# Mutating a nanobody against a STAS/SEC14 domain-containing protein

The target is a STAS/SEC14 domain-containing protein from a Myxococcota bacterium.

Target sequence: MLNNYSIQVVENICVVRYHHKPTFSEVLSSINDASNMGEFNRRLWIYEDTADLQSDEIQKVASLCKAKWPVPSKVAIVTPNDHSFGLARMHDVYREQEGVETRVFRTEIEAIVWLSNDNSMRNP

Starting nanobody, numbered sequentially along the chain: QVQLVETGGGLVQPGGSLKLSCAASGSDFSSYYMGWYRQAPGKQRELVATMSNDGIILSEDSVKGRFTISRDNAKNTVYLQMNSLKPEDTAVYYCNAIRVPGDIYFYWGQGTQVTVSS

Co-folded model of the target and the binder:
Amino acid sequence: MLNNYSIQVVENICVVRYHHKPTFSEVLSSINDASNMGEFNRRLWIYEDTADLQSDEIQKVASLCKAKWPVPSKVAIVTPNDHSFGLARMHDVYREQEGVETRVFRTEIEAIVWLSNDNSMRNP
Amino acid sequence: QVQLVETGGGLVQPGGSLKLSCAASGSDFSSYYMGWYRQAPGKQRELVATMSNDGIILSEDSVKGRFTISRDNAKNTVYLQMNSLKPEDTAVYYCNAIRVPGDIYFYWGQGTQVTVSS
Repeated sequence: MLNNYSIQVVENICVVRYHHKPTFSEVLSSINDASNMGEFNRRLWIYEDTADLQSDEIQKVASLCKAKWPVPSKVAIVTPNDHSFGLARMHDVYREQEGVETRVFRTEIEAIVWLSNDNSMRNP
Repeated sequence: QVQLVETGGGLVQPGGSLKLSCAASGSDFSSYYMGWYRQAPGKQRELVATMSNDGIILSEDSVKGRFTISRDNAKNTVYLQMNSLKPEDTAVYYCNAIRVPGDIYFYWGQGTQVTVSS
């Protein structure tokens, strides 16, 4: 494993897994790498511990994600501990925008199940 | 790696009951999160219920209290007991297996038809 993160595509979900607490630079790198895997409107971000980002860094991450995935999306974030859960909830506040549904989960399976559940009909 | 075969579908009247079974073949059944999804004509596949390998259950709100998921690891089988069936429960029901952590693996059965109609 060459990076602090790995990326998998499964069932049309782009999954980014961080193996240790990522730095701001690693968060940006992972977004760029994930966007280069293809166009995915269902994305999963799995943390052991989230990055300690300042408010301006959170805004930069949100702006980059919007630029990379400008289409309606479901985004799940997995953080198993209370500190990381609180930081992930802050990302929800800064990323809230029309057409992007973001939720934070404590377990991978809850997130995967939510991403696999389609609440709307798709056009042919 | 794992193959899933659903049985137990059929035609049933509103208010009736059915029990679906999903037999898994292959290795390591007890390590999988087992679940049921359904797909009605013209609709996307949706969650019905899933059960973690630790026994934690997630169910869609519309089926809570009516449908019960269970598993028998000794028989490599997961079940869906469906009670108080309604016409809107009509769908193809799919068994699903998910393995985490690490690389994520999804496996699907072929589906079994459930039709709720007078």

All structures and outcomes here are computed rather than measured, so every effect on binding is a prediction.

## 1. Y33V

The CDR1 mutation Y33V is predicted to be neutral, so the starting design remains the reference, the best design so far. Both tyrosine and valine rest against I109 in a target helix. Nearby, binder V100 gains contact with I109 while binder I98 loses it. The aromatic ring seems dispensable for covering this hydrophobic residue.

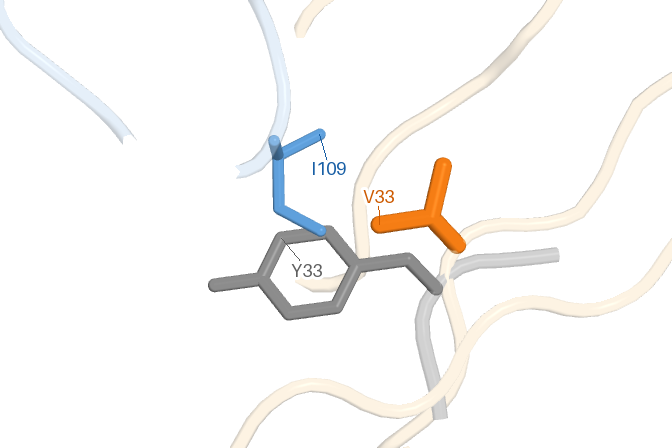
Y33V beside target I109, with the old side chain in gray, the new one in orange and the target in blue. Here and below, any dashes link polar atoms that lie close in one sampled model; the text goes by what most predictions agree on, which may be fewer bonds.

## 2. F106H

F106H, in CDR3, gives a large predicted loss and is dropped. The phenylalanine lies against target V10, E11 and I112, whereas the histidine design cannot be placed reliably on the target. Histidine keeps a flat ring but adds polar nitrogens, which are probably costly to bury beside valine and isoleucine.

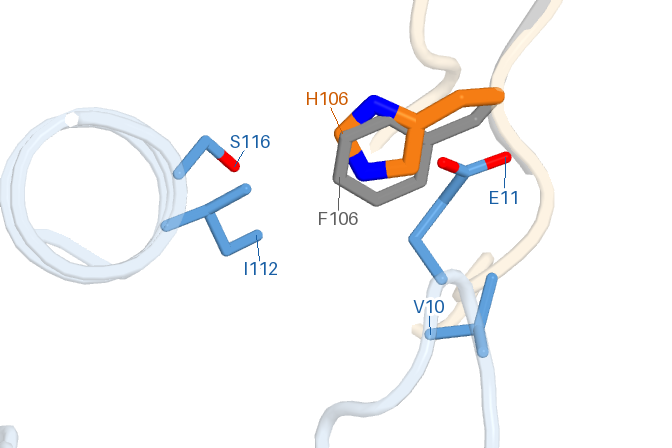
F106H laid onto the reference pose, with target V10, E11, I112 and S116.

## 3. L58I

With L58I in CDR2, predicted affinity is higher, and this design becomes the reference. Leucine contacts target E110, while isoleucine meets I109 instead, as does binder V100. The two isomers differ only in where they branch. Branching nearer the backbone plausibly steers the side chain toward a hydrophobic partner that suits it better than glutamate.

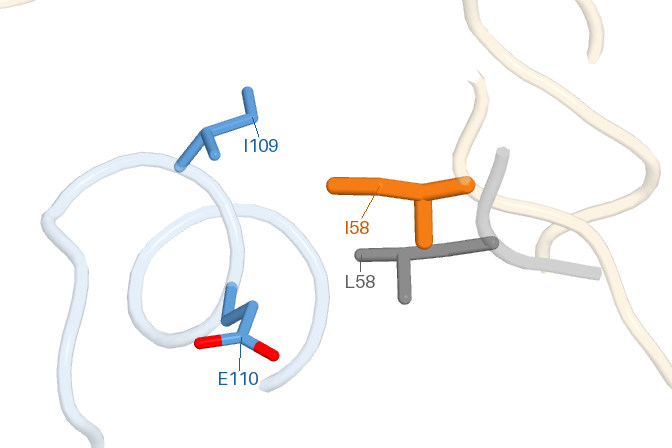
L58I with target I109 and E110.

## 4. F106W

Enlarging the CDR3 ring with F106W leaves predicted affinity about the same, and the reference stands. Tryptophan retains the contacts with target V10, E11 and I112 and extends to I13 and S116. Binder Y37 also gains a hydrogen bond to target S116. There is apparently room for a larger, mostly nonpolar group, but a wider footprint need not improve the prediction.

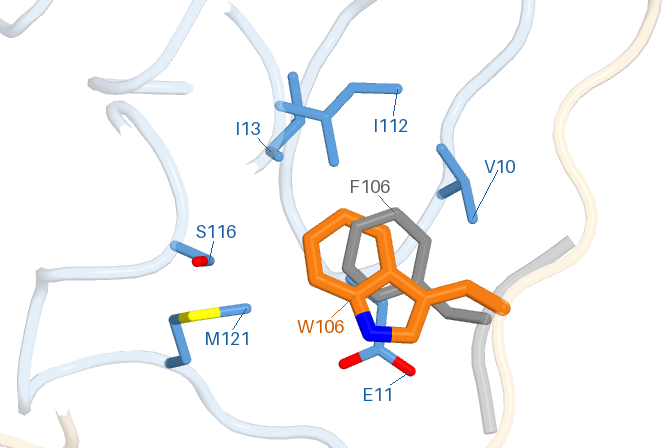
F106W among target V10, E11, I13, I112, S116 and M121.

## 5. F106M

At the same position, F106M comes out ahead in the prediction and joins L58I in the reference. Of phenylalanine's target partners, V10, E11 and I112, methionine keeps only E11. New contacts appear in the binder's framework: R45 forms a backbone-to-backbone hydrogen bond with target D118, and W108 settles against target E11.

Methionine's own contacts do not explain the gain. One possibility is that a flexible, still nonpolar side chain lets the surrounding framework fit the target better.

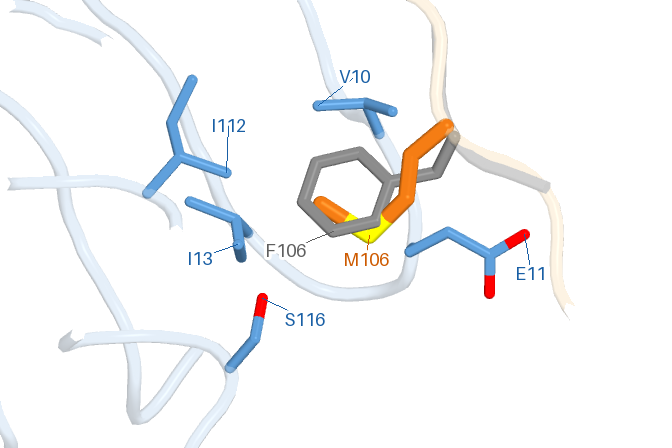
F106M with target V10, E11, I13, I112 and S116.

## 6. D28S

D28S in CDR1 comes out level in the prediction and is not kept. Neither aspartate nor serine makes lasting contact with the target, so removing the negative charge probably changes little at the interface.

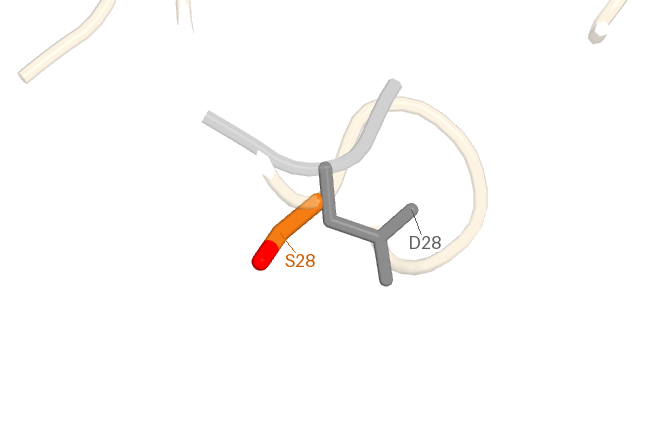
D28S, with no target residue near enough to be drawn.

## 7. D103I

The modelled interaction is essentially unchanged by D103I in CDR3, so the reference keeps its aspartate. Either residue only grazes target Q8 and R17. Trading a charge for a hydrophobic group tends to help when that group becomes buried, and this position seems to offer little burial.

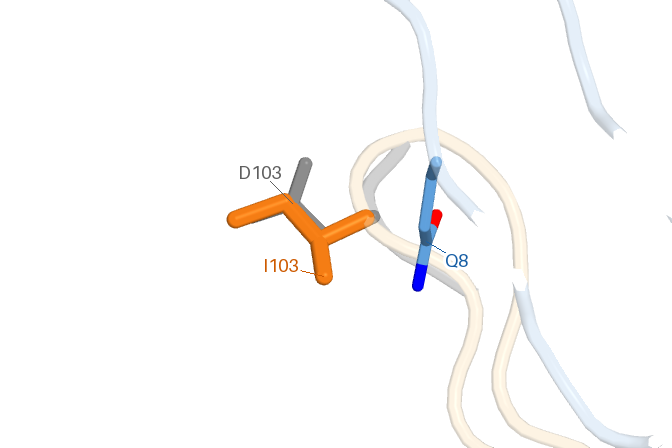
D103I near target Q8.

## 8. M34I

M34I, in CDR1, brings neither a predicted gain nor a loss and is set aside. Although its neighbour Y33 touches the target, position 34 has no consistent target partner as methionine or as isoleucine. Adjacent residues can point in quite different directions.

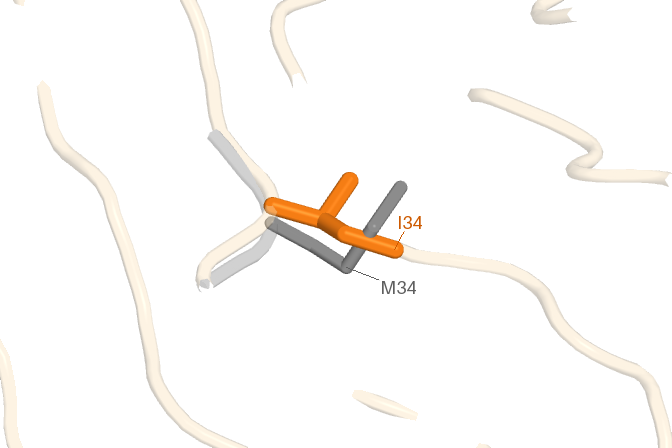
M34I, with no target residue close enough to show.

## 9. S30I

Predicted affinity holds steady with the CDR1 mutation S30I, and the reference is unchanged. The small polar serine makes no stable target contact, and neither does the bulkier isoleucine. The added hydrophobic surface presumably has nothing to cover.

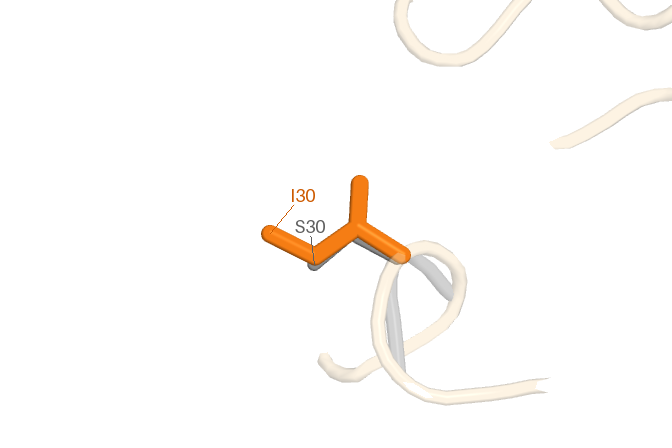
S30I, with no target residue within drawing range.

## 10. V100N

The modelled interaction gets weaker with V100N in CDR3, so valine stays. Valine sits against target E108 and I109. Asparagine still touches I109 and forms a hydrogen bond to E108. Elsewhere, binder T50 gains contact with target V113, but binder Y37 loses its hydrogen bond to the V113 backbone, and binder I58 parts from target I109.

A new hydrogen bond must repay the cost of stripping water from both partners. That cost, together with the lost contacts, probably outweighs the benefit here.

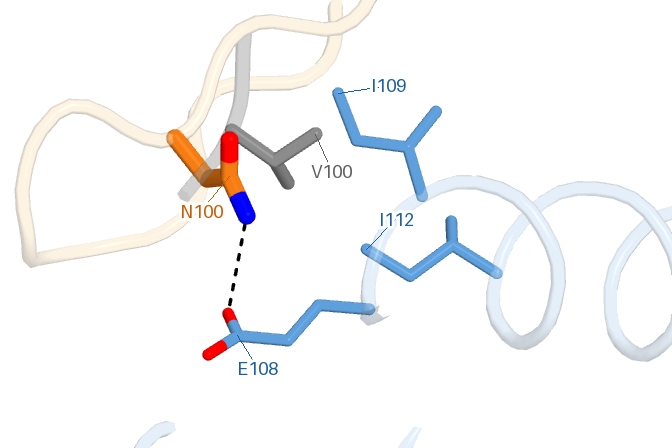
V100N with target E108, I109 and I112.

## 11. I104E

I104E in CDR3 is predicted to be strongly deleterious and is discarded. Isoleucine nestles among target V10, V15 and I112 while its backbone forms a hydrogen bond to target Q8. With glutamate, no dependable bound arrangement emerges. The likely cause is a negative charge pushed into a hydrophobic patch, where it would give up its water with little in return.

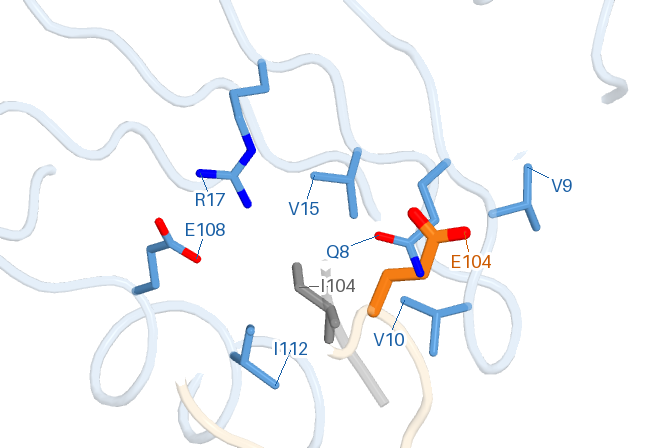
I104E laid onto the reference pose, with target residues including Q8, V10, V15 and I112.

## 12. N53S

The CDR2 mutation N53S makes no appreciable difference to predicted affinity and is not carried forward. Both residues are small and polar, and neither engages the target persistently, which suggests there is little to gain or lose from the exchange.

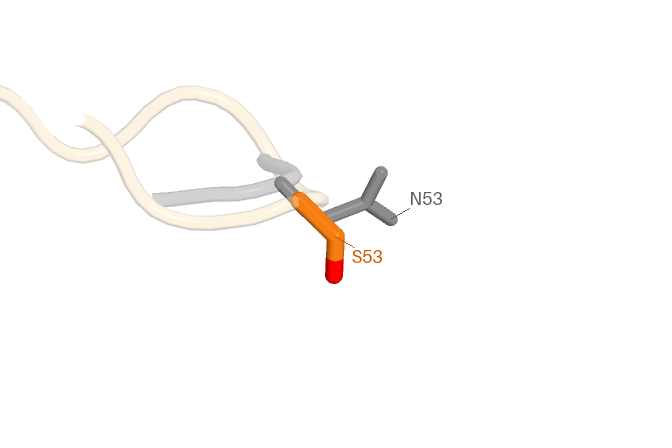
N53S, with no target residue near enough to appear.

## 13. D103P

Placing proline in CDR3 with D103P is predicted to be neutral, and the reference stays as it is. Like aspartate, proline merely brushes target Q8 and R17. Because proline restricts the backbone and lacks an amide hydrogen, the result suggests that this position needs neither much flexibility nor that hydrogen-bond donor.

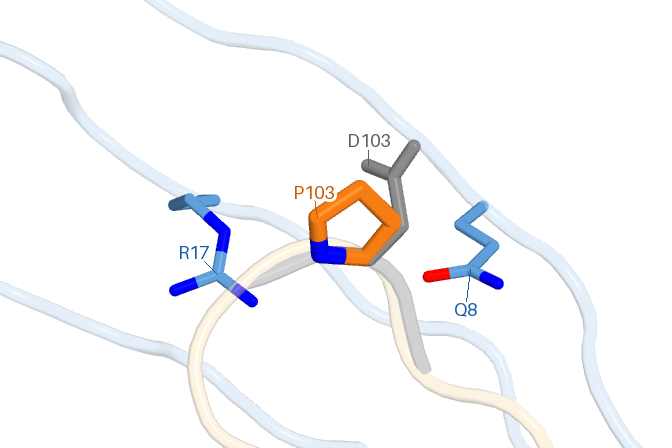
D103P near target Q8 and R17.

## 14. M106R

M106R in CDR3 falls far behind in the prediction, so methionine is retained. Methionine touches target E11, which might look like a salt-bridge partner for arginine, yet the arginine design finds no convincing position on the target.

Phenylalanine, tryptophan and methionine are all accommodated here, while histidine and arginine are not. The nonpolar surroundings, including target V10 and I112, appear to matter more than the nearby negative charge.

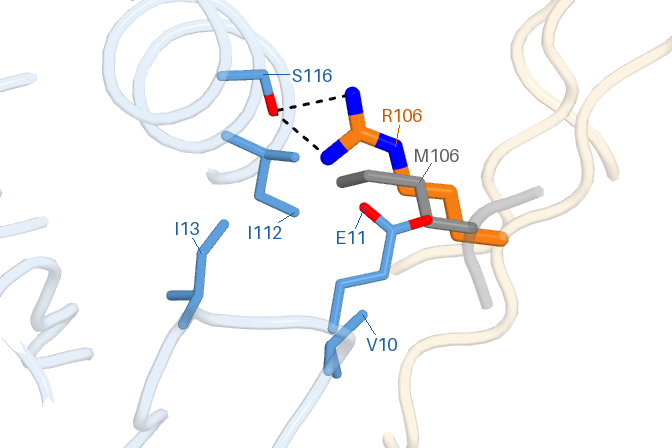
M106R laid onto the reference pose, with target V10, E11, I13, I112 and S116.

## 15. G102V

Predicted affinity is much lower with G102V in CDR3, and the mutation is rejected. The glycine backbone forms a hydrogen bond to target R17, whereas the valine complex is too uncertain for contacts to be read. Glycine allows a close approach and backbone angles that a branched residue struggles to adopt, so valine may crowd the target or distort the loop.

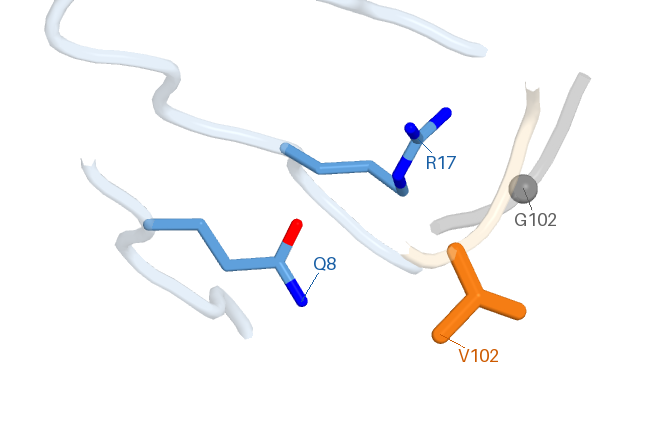
G102V laid onto the reference pose, with target Q8 and R17.

## The resulting design

The best design overall carries L58I and F106M. It shows a large predicted gain over the start, with moderate confidence in its modelled interface.

Final sequence: QVQLVETGGGLVQPGGSLKLSCAASGSDFSSYYMGWYRQAPGKQRELVATMSNDGIIISEDSVKGRFTISRDNAKNTVYLQMNSLKPEDTAVYYCNAIRVPGDIYMYWGQGTQVTVSS

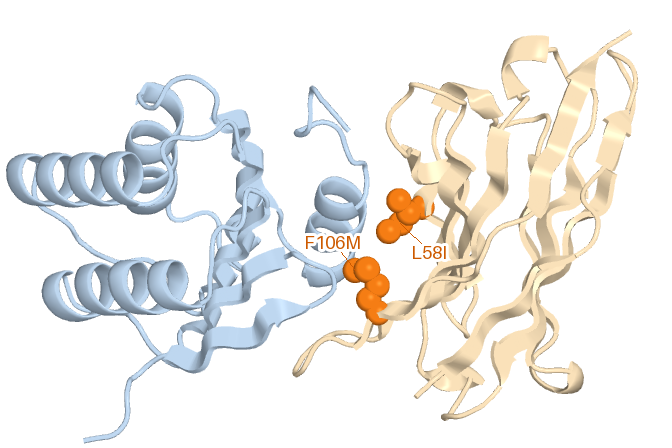
The whole final complex, with the target in pale blue, the binder in pale orange and the side chains changed by L58I and F106M as orange spheres.

## What this target wants from a binder

The predictions favor nonpolar side chains on two neighbouring parts of the target. At the patch formed by target V10, V15 and I112, they favor hydrophobic isoleucine at binder position 104. Beside it, position 106 does best with methionine and also accepts phenylalanine or tryptophan. Around target I109, binder Y33, I58, I98 and V100 form a hydrophobic cluster, with isoleucine preferred over leucine at 58 and valine over asparagine at 100.

Backbone hydrogen bonds from binder G102 and I104 to target R17 and Q8, respectively, appear to hold CDR3 in place, and the predictions favor keeping glycine at 102. The binder's framework residues Y37, Q44, R45, L47 and W108 complete the modelled interface along target V113, S116 to N119 and E11, although their side-chain preferences are untested.

The mutations to avoid, according to the predictions, are those that put a charged or polar side chain at binder positions 100, 104 or 106, even with a target glutamate nearby, or that add bulk at 102. Those tried at binder positions 28, 30, 33, 34, 53 and 103 make little predicted difference.